# Mutating a helical minibinder against the toxin RelE

Target, the bacterial addiction module toxin RelE: MINRHCCITRNRRTRIFANRWFAKFAAKEKISDATLADAVHRAESGLIDADLGSGLIKQRLAREGGGKSGGYRTILIFRSGGRAIFVFAFAKSAKANLSAAELKVYRKAARIMLELGDGEIETEVEAGRLVEVKDDEQG

Starting binder, 64 residues: EEEEEEEKEKLESILDLLAIIISVIMPGKEKEKLKKELKEIFKKYKDPEKAIKEVEKIIDKYFR

Computed backbone of the complex, before any changes:
């Protein structure tokens, strides 16, 4: 109980994940973990492209200098100090919009995903349904 | 045509999310029933926009 000398907030422990679809997309487009972490860090500082409700946000990825991809608009389930889960990315030429039906389903999923315990998240990572994104901000 | 492929990709993303939720929070009997209903949607509806609307109805049934 004696960690009172640490004044560091727990907000720096937002863990970052991707669902299978997004992890495959990011690998295919060669989007780095650092680029994904940057998008989450911007959201933690309050820089969010669009708040879609229920913890669901739209967020742009920064362009990587030498990469052929970047600037994608993504859909992210997000709670500062909790977890972030990348779930979709729009094609660069698309309007980057969700239909009403899509939005309702993503919102319901977002609420549930944000309420899962850490053990449940770890189980899903072991099963391969989630992939953890490395956040090297402390490195 | 590109928009139709993107709609299909959004559906796949949603289903990957739902797989997590089904695995974690549903009792075994309800889990299998929901899995079967989702599979039936994919067999019945080739249009991604129609499939997503049917998924929404199923999710409303199981998750108020």
């Amino acid at each position: 109980m004696i960690n009172r000398h640490c004044c560091i907030t727990r907000n720096r422990r937002t863990r970052i994940f991707a669902n299978r679809w997004f992890a495959k997309f990011a690998a295919k487009e060669k989007i780095s973990d650092a680029t994904l972490a940057d998008a989450v860090h911007r959201a933690e500082s309050g820089l969010i492209d669009a708040d879609l409700g229920s913890g669901l946000i739209k967020q742009r990825l920064a362009r990587e200098g030498g990469g052929k991809s970047g600037g994608y608009r993504t859909i992210l389930i997000f709670r500062s100090g909790g977890r972030a889960i990348f779930v979709f990315a729009f094609a660069k030429s698309a309007k980057a919009n969700l239909s009403a039906a899509e939005l309702k389903v993503y919102r319901k999923a977002a609420r549930i995903m944000l309420e899962l315990g850490d053990g449940e998240i770890e189980t899903e990572v072991e099963a391969g349904r989630l992939v953890e994104v490395k956040d090297d901000e402390q490195g | 045509e590109e928009e139709e492929e993107e709609e299909k990709e959004k559906l796949e993303s949603i289903l990957d999310l739902l797989a997590i939720i089904i695995s974690v929070i549903m009792p075994g009997k309800e889990k299998e029933k929901l899995k079967k209903e989702l599979k039936e949607i994919f067999k019945k509806y080739k249009d991604p926009e129609k499939a997503i609307k049917e998924v929404e109805k199923i999710i409303d049934k199981y998750f108020r």

The binder's first helix ran from RelE's aromatic Trp21, Phe88 and Tyr106, across nonpolar Ala109, Ile112 and Met113, to charged Glu124 and Arg129. Its third helix and tail lay along RelE residues 101 to 112. All structures were predicted, and every binding outcome was computed from their interfaces rather than measured. Below, mutated residues belong to the binder and their contact partners to RelE.

## Round 1

Glu6 to Pro was paired with Ile20 to Leu. Glu6 had touched Phe88 and hydrogen-bonded to the Ala91 backbone, while Ile20 sat among Met113, Glu124, Arg129 and Leu130. Predicted affinity fell. Leu20 kept those partners, but Pro6 lost the hydrogen bond and only grazed Phe88, making proline the likelier cause.

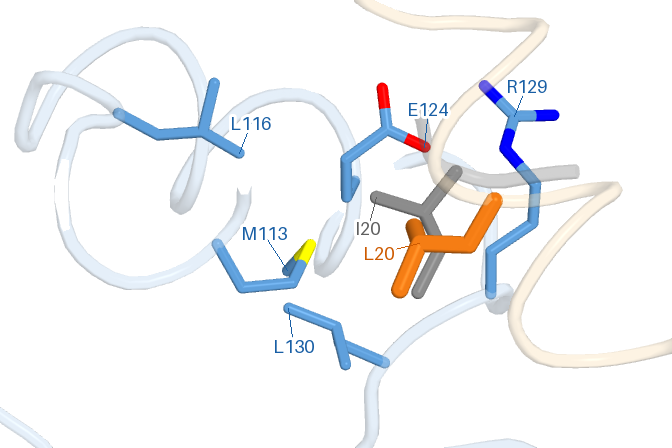
Ile20 to Leu, with the old side chain gray, the new one orange, and RelE Met113, Leu116, Glu124, Arg129 and Leu130 blue. Each close-up shows one of several predicted models, with close polar atoms joined by dashes; the text goes by what most predictions agree on, which may be fewer bonds.

## Round 2

Ser23 to Trp came with Phe63 to Gln. Ser23 had hydrogen-bonded to Glu124 and Arg129; Phe63 had rested on Ile112, its backbone bonding to Lys108. The variant was predicted to bind far more weakly. Trp23 merely leaned on Arg129 and Gln63 hardly reached Ile112, so both polar and nonpolar losses may have counted.

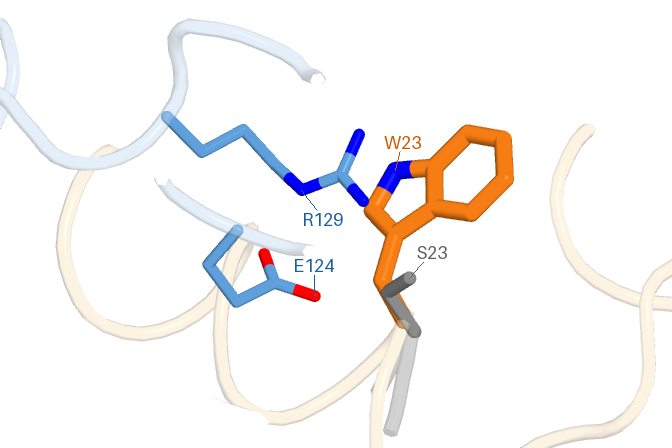
Ser23 to Trp beside RelE Glu124 and Arg129.

## Round 3

Val24 to Ala shortened a side chain lying against Leu116, Glu120 and Glu124. Predicted affinity rose, and the mutation was kept. Ala24 touched only Leu116, perhaps preserving a useful nonpolar contact without crowding two carboxylates that prefer water.

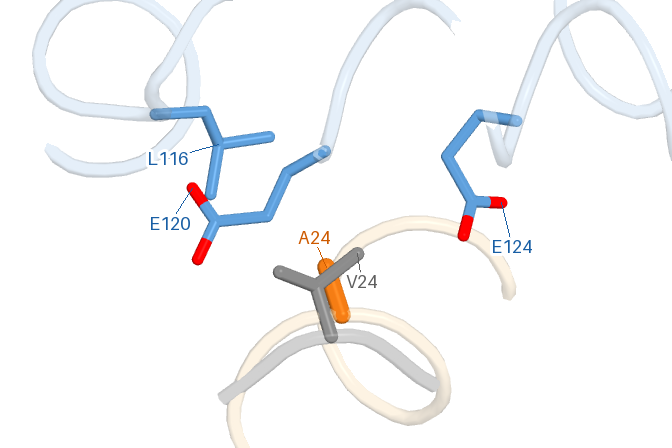
Val24 to Ala with RelE Leu116, Glu120 and Glu124.

## Round 4

This round combined Leu17 to Lys and Asp60 to Lys. Leu17 had nestled among Ile77, Val87, Tyr106, Ala109 and Met113, and Asp60 had formed a salt bridge with Lys108. The pair was predicted to be very harmful. The binder could not be placed reliably, but burying one charge and setting another against Lys108 were plausible causes.

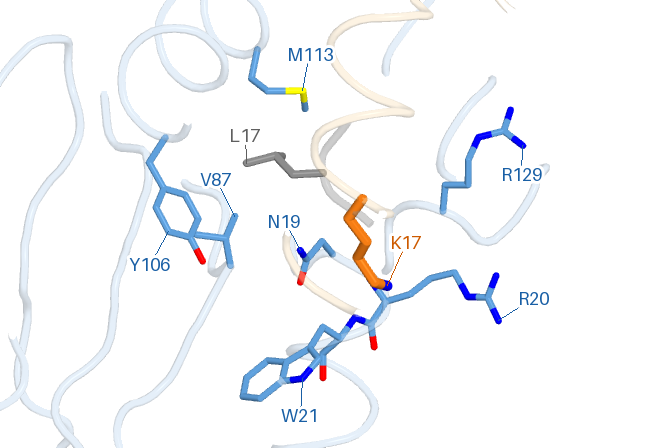
Leu17 to Lys, overlaid on the earlier design's pose, near RelE Asn19, Val87, Tyr106 and Met113.

## Round 5

Ile25 to Leu accompanied Glu56 to Ile. Ile25 had contacted Ile112; Glu56 had lain against Ala101, Lys104 and Val105, pairing with the lysine's charge. Predicted binding weakened. Leu25 shifted to Leu116, and Ile56 kept its neighbors without the salt bridge. Either change could have been responsible.

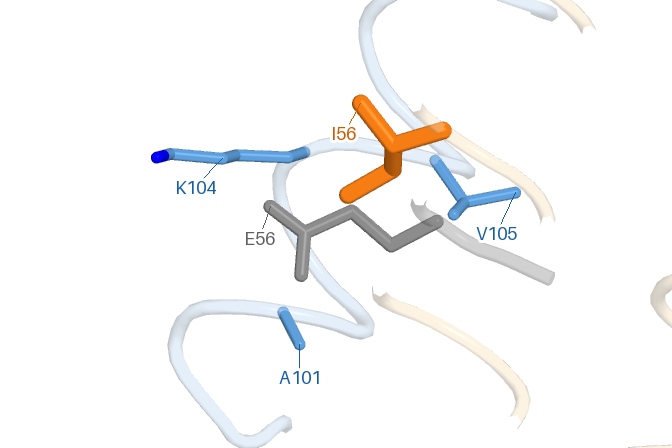
Glu56 to Ile against RelE Ala101, Lys104 and Val105.

## Round 6

Leu17 to Asn and Asp60 to Asn altered, respectively, the residue in the Val87 and Met113 pocket and the salt-bridge partner of Lys108. Predicted to bind more tightly, this became the best design so far. Asn17 still touched Val87 and Met113 and added a hydrogen bond to RelE Asn19, while Asn60 hydrogen-bonded to Lys108. A neutral amide may have suited the pocket's polar edge, although neither mutation was tested alone.

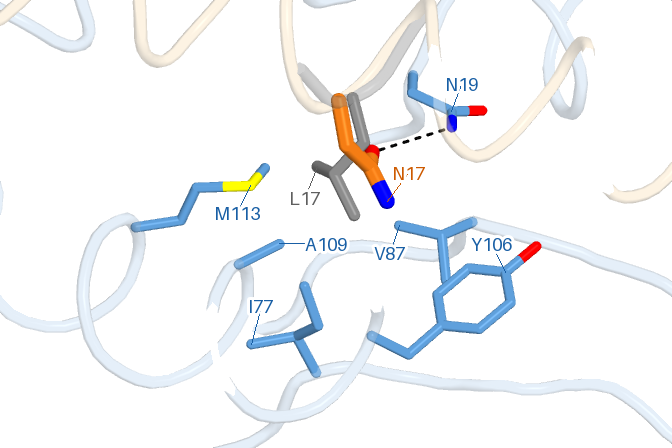
Leu17 to Asn among RelE Asn19, Ile77, Val87, Tyr106, Ala109 and Met113.

## Round 7

Glu9 to Asp was tried with Asn60 to Asp. Glu9 had touched Phe88 and hydrogen-bonded to Trp21; Asn60 had bonded to Lys108. Predicted affinity held level, and neither was kept. Asp9 still met both rings, but both hydrogen bonds disappeared. That tolerance hinted that Asn17 had mattered more in round 6.

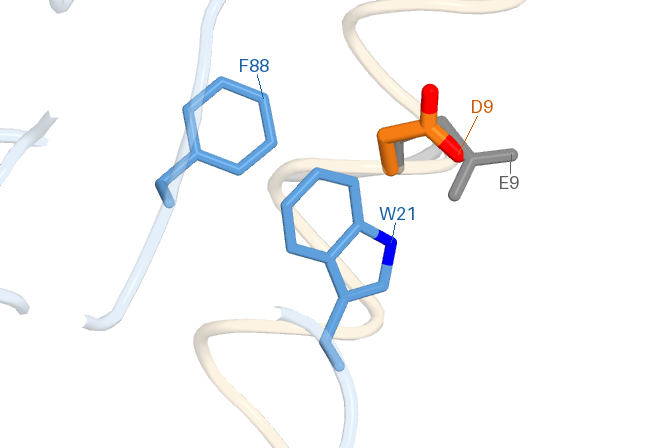
Glu9 to Asp beside RelE Trp21 and Phe88.

## Round 8

Glu3 to Lys changed a residue with no lasting target contact, and Glu56 to Met one resting on Lys104 and Val105. Predicted affinity dropped. Lys3 stayed free and Met56 kept the same neighbors, so the contacts left the loss unexplained.

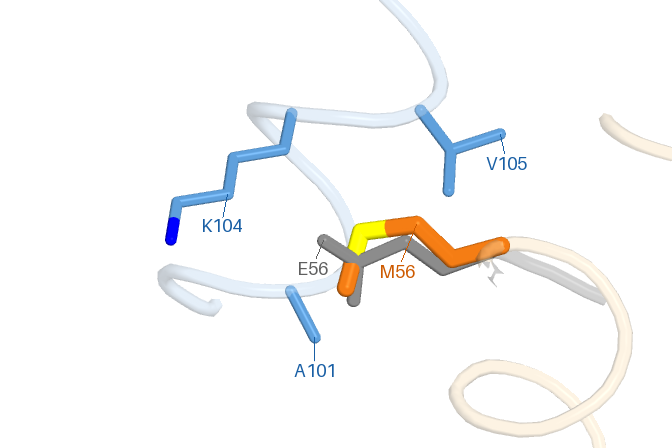
Glu56 to Met near RelE Ala101, Lys104 and Val105.

## Round 9

Glu7 to Asp joined Asp16 to Gly. Glu7 had sat near the similarly charged Glu102; Asp16 had touched Asn19 and bonded to the Trp21 backbone. The pair was predicted to be harmless but was not retained. Asp7 remained near Glu102 and Gly16 lost contact, possibly offset by a new hydrogen bond from binder Ser13 to RelE Asn19.

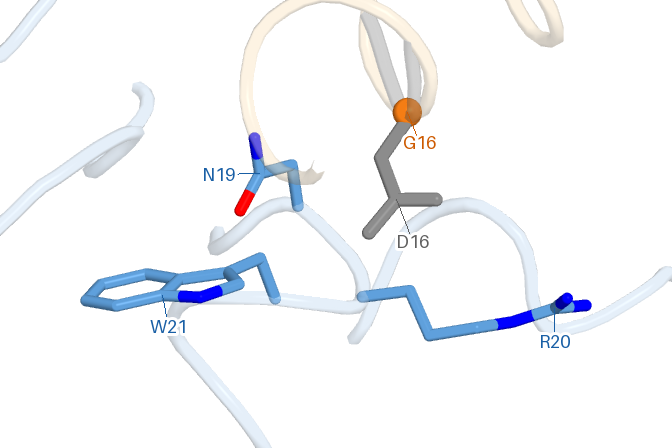
Asp16 to Gly with RelE Asn19, Arg20 and Trp21.

## Round 10

Glu7 to Tyr replaced the acid near Glu102 with an aromatic ring. This design was predicted to bind more weakly. Tyr7 pressed against Glu102, and binder Ile59 lost touch with Val105. The ring's bulk may have outweighed any relief from repulsion.

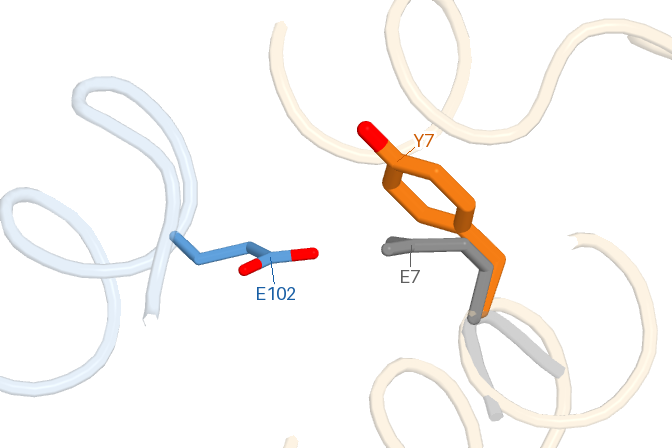
Glu7 to Tyr next to RelE Glu102.

## Round 11

Glu12 to Leu replaced a residue that touched Trp21 and formed a salt bridge with Lys24. Predicted binding was about unchanged, and Glu12 stayed. Leu12 only brushed Trp21, suggesting that the salt bridge had contributed little.

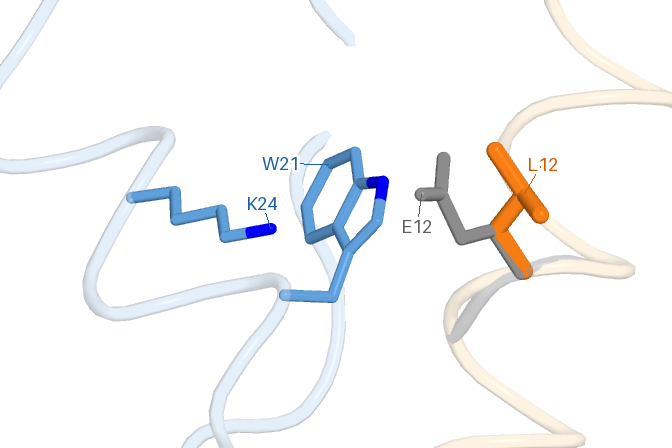
Glu12 to Leu near RelE Trp21 and Lys24.

## Round 12

Glu6 to Ser was combined with Phe63 to Gln. Glu6 had skimmed Phe88, Phe90 and Ser93, while Phe63 lay on Ile112. Predicted affinity fell sharply. Neither new residue held a contact, and binder Glu56 and Ile59 left Val105. Two large losses now shared Gln63, which implicated the missing ring without isolating it.

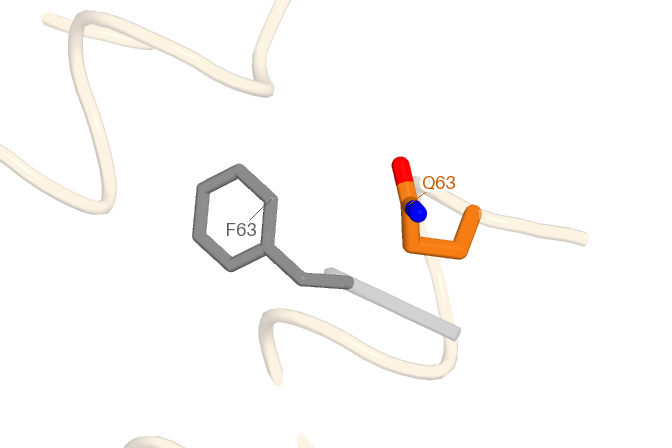
Phe63 to Gln, with the old binder overlaid on the new pose and no RelE residue close enough to draw.

## Round 13

Glu9 to Met and Glu56 to Tyr replaced two acids, the first against Trp21 and Phe88, the second against Lys104 and Val105. Predicted affinity scarcely moved, and neither was adopted. Both replacements kept those neighbors, though Met9 lacked the hydrogen bond to Trp21. New contacts from binder Glu49 to Ser99 and binder Lys53 to Ala101 may have compensated for losses.

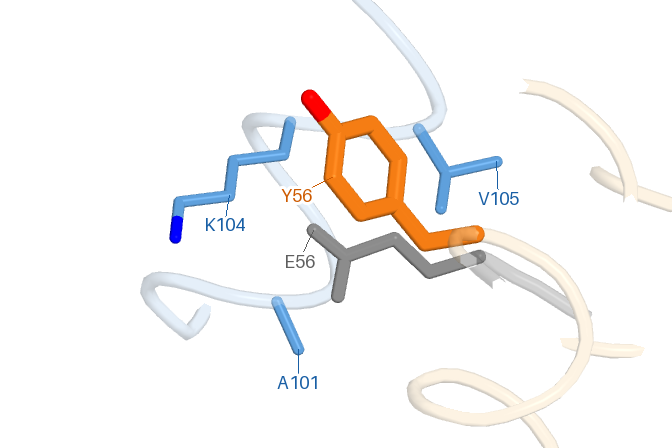
Glu56 to Tyr beside RelE Ala101, Lys104 and Val105.

## Round 14

Ile25 to Ser and Ile52 to Ala shortened one side chain on Ile112 and another on Ala101 and Glu102. Together they were predicted to be harmful. Ala52 kept its partners, but Ser25 only grazed Ile112 and Leu116. RelE Val105 lost binder Ile14 and Ile59 while gaining binder Val55, suggesting looser nonpolar packing overall.

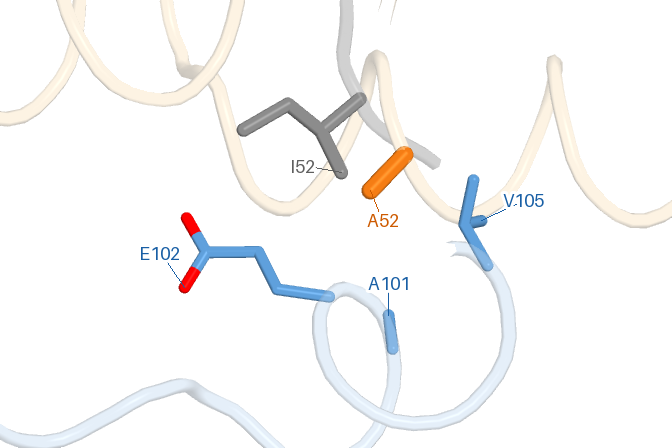
Ile52 to Ala with RelE Ala101, Glu102 and Val105.

## Round 15

Glu7 to Leu came with Ile21 to Met. Glu7 had been near Glu102, and Ile21 against Ala109, Ile112 and Met113. Tighter binding was predicted, and both were carried forward. Leu7 just reached Glu102, while Met21 lay on Ala109 and Ile112. Leucine may have eased repulsion without tyrosine's bulk, or flexible methionine may have fitted better; their effects were not separated.

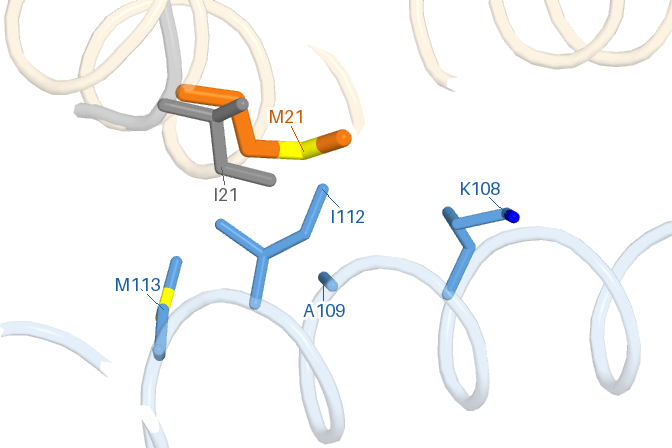
Ile21 to Met among RelE Lys108, Ala109, Ile112 and Met113.

## Round 16

Lys33 to Glu changed a second-helix residue with no stable target contact, and Arg64 to Asn one that brushed Lys108. The pair was predicted to be neutral and was set aside. Contacts stayed as they were, consistent with both positions being peripheral.

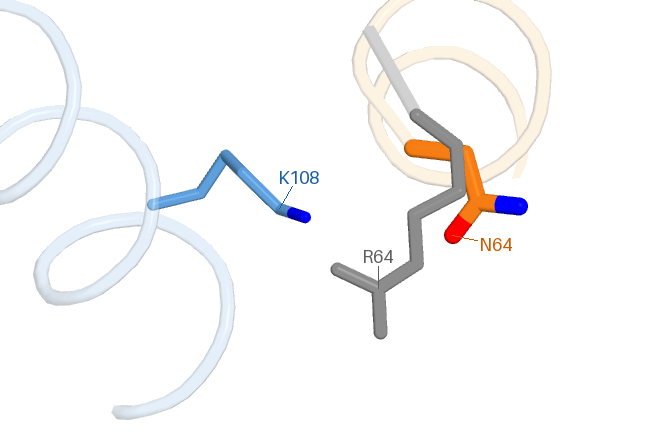
Arg64 to Asn near RelE Lys108.

## Round 17

Ala19 to Leu enlarged a residue in light contact with Arg129. Predicted affinity declined. Leu19 made no firmer contact, and binder Ser23 lost its hydrogen bond to Glu124, so the added bulk probably disturbed this polar patch.

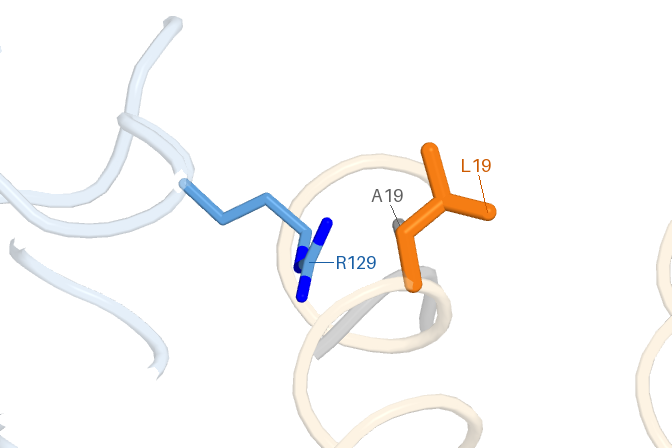
Ala19 to Leu beside RelE Arg129.

## Round 18

Ile20 to Val trimmed the side chain amid Met113, Glu124, Arg129 and Leu130. Predicted binding roughly matched the best design so far, which stood. Val20 reached the same residues, apparently making the extra carbon dispensable.

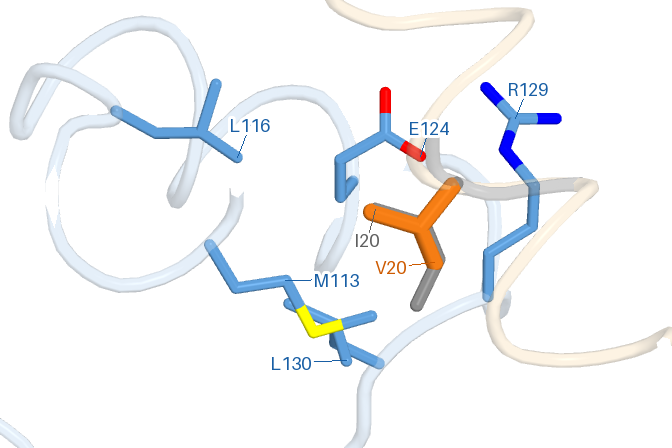
Ile20 to Val among RelE Met113, Leu116, Glu124, Arg129 and Leu130.

## Round 19

Glu9 to Asp was paired with Ile59 to Ala. Glu9 had contacted Trp21 and Phe88, and Ile59 had rested on Val105 and Lys108. Predicted affinity was little changed, and neither was kept. Asp9 retained both rings without the Trp21 hydrogen bond, and Ala59 scarcely met Lys108, suggesting that neither full side chain was essential.

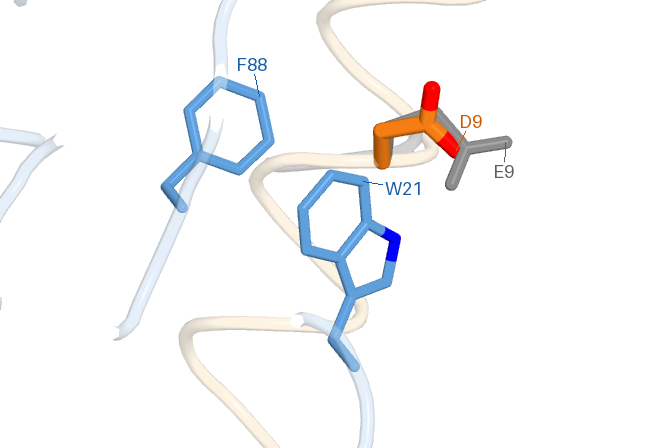
Glu9 to Asp against RelE Trp21 and Phe88.

## The final design and what RelE favored

The best design overall came from round 15: EEEEEELKEKLESILDNLAIMISAIMPGKEKEKLKKELKEIFKKYKDPEKAIKEVEKIINKYFR

It carried Glu7 to Leu, Leu17 to Asn, Ile21 to Met, Val24 to Ala and Asp60 to Asn. Its interface was modelled with confidence, and it was predicted to bind far more tightly than the start.

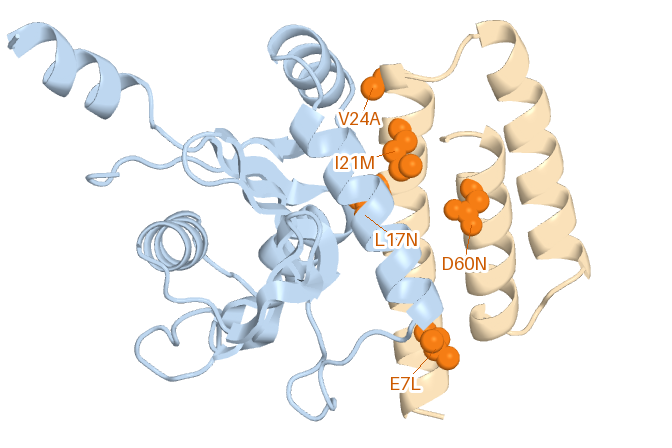
The final complex, with RelE pale blue, the binder pale orange, and side chains that differ from the start as orange spheres.

The predictions favored a first helix that matched RelE's mixed surface. Binder Lys10 paired with Glu102, Ser13 bonded to Tyr106 and the Val87 backbone, and Ile14 covered Val105 and Tyr106, though none of these three was varied. Further along the binder, the preferred pattern was a neutral amide at 17 facing RelE Asn19, isoleucine or valine at 20, nonpolar residues at 21 and 25 over RelE Ile112, a small hydrogen-bonding residue at 23 and alanine at 24. In the third helix and tail, the predictions supported keeping binder Glu56 and especially the ring of Phe63. Binder positions 9, 12, 16 and 59 tolerated the substitutions tried.

The predictions disfavored tyrosine at binder position 7 and leucine at 19. On the less certain evidence of paired mutations, they also argued against proline at 6, lysine at 17 and 60, tryptophan at 23, shrinking 25 and 52 together, and glutamine at 63.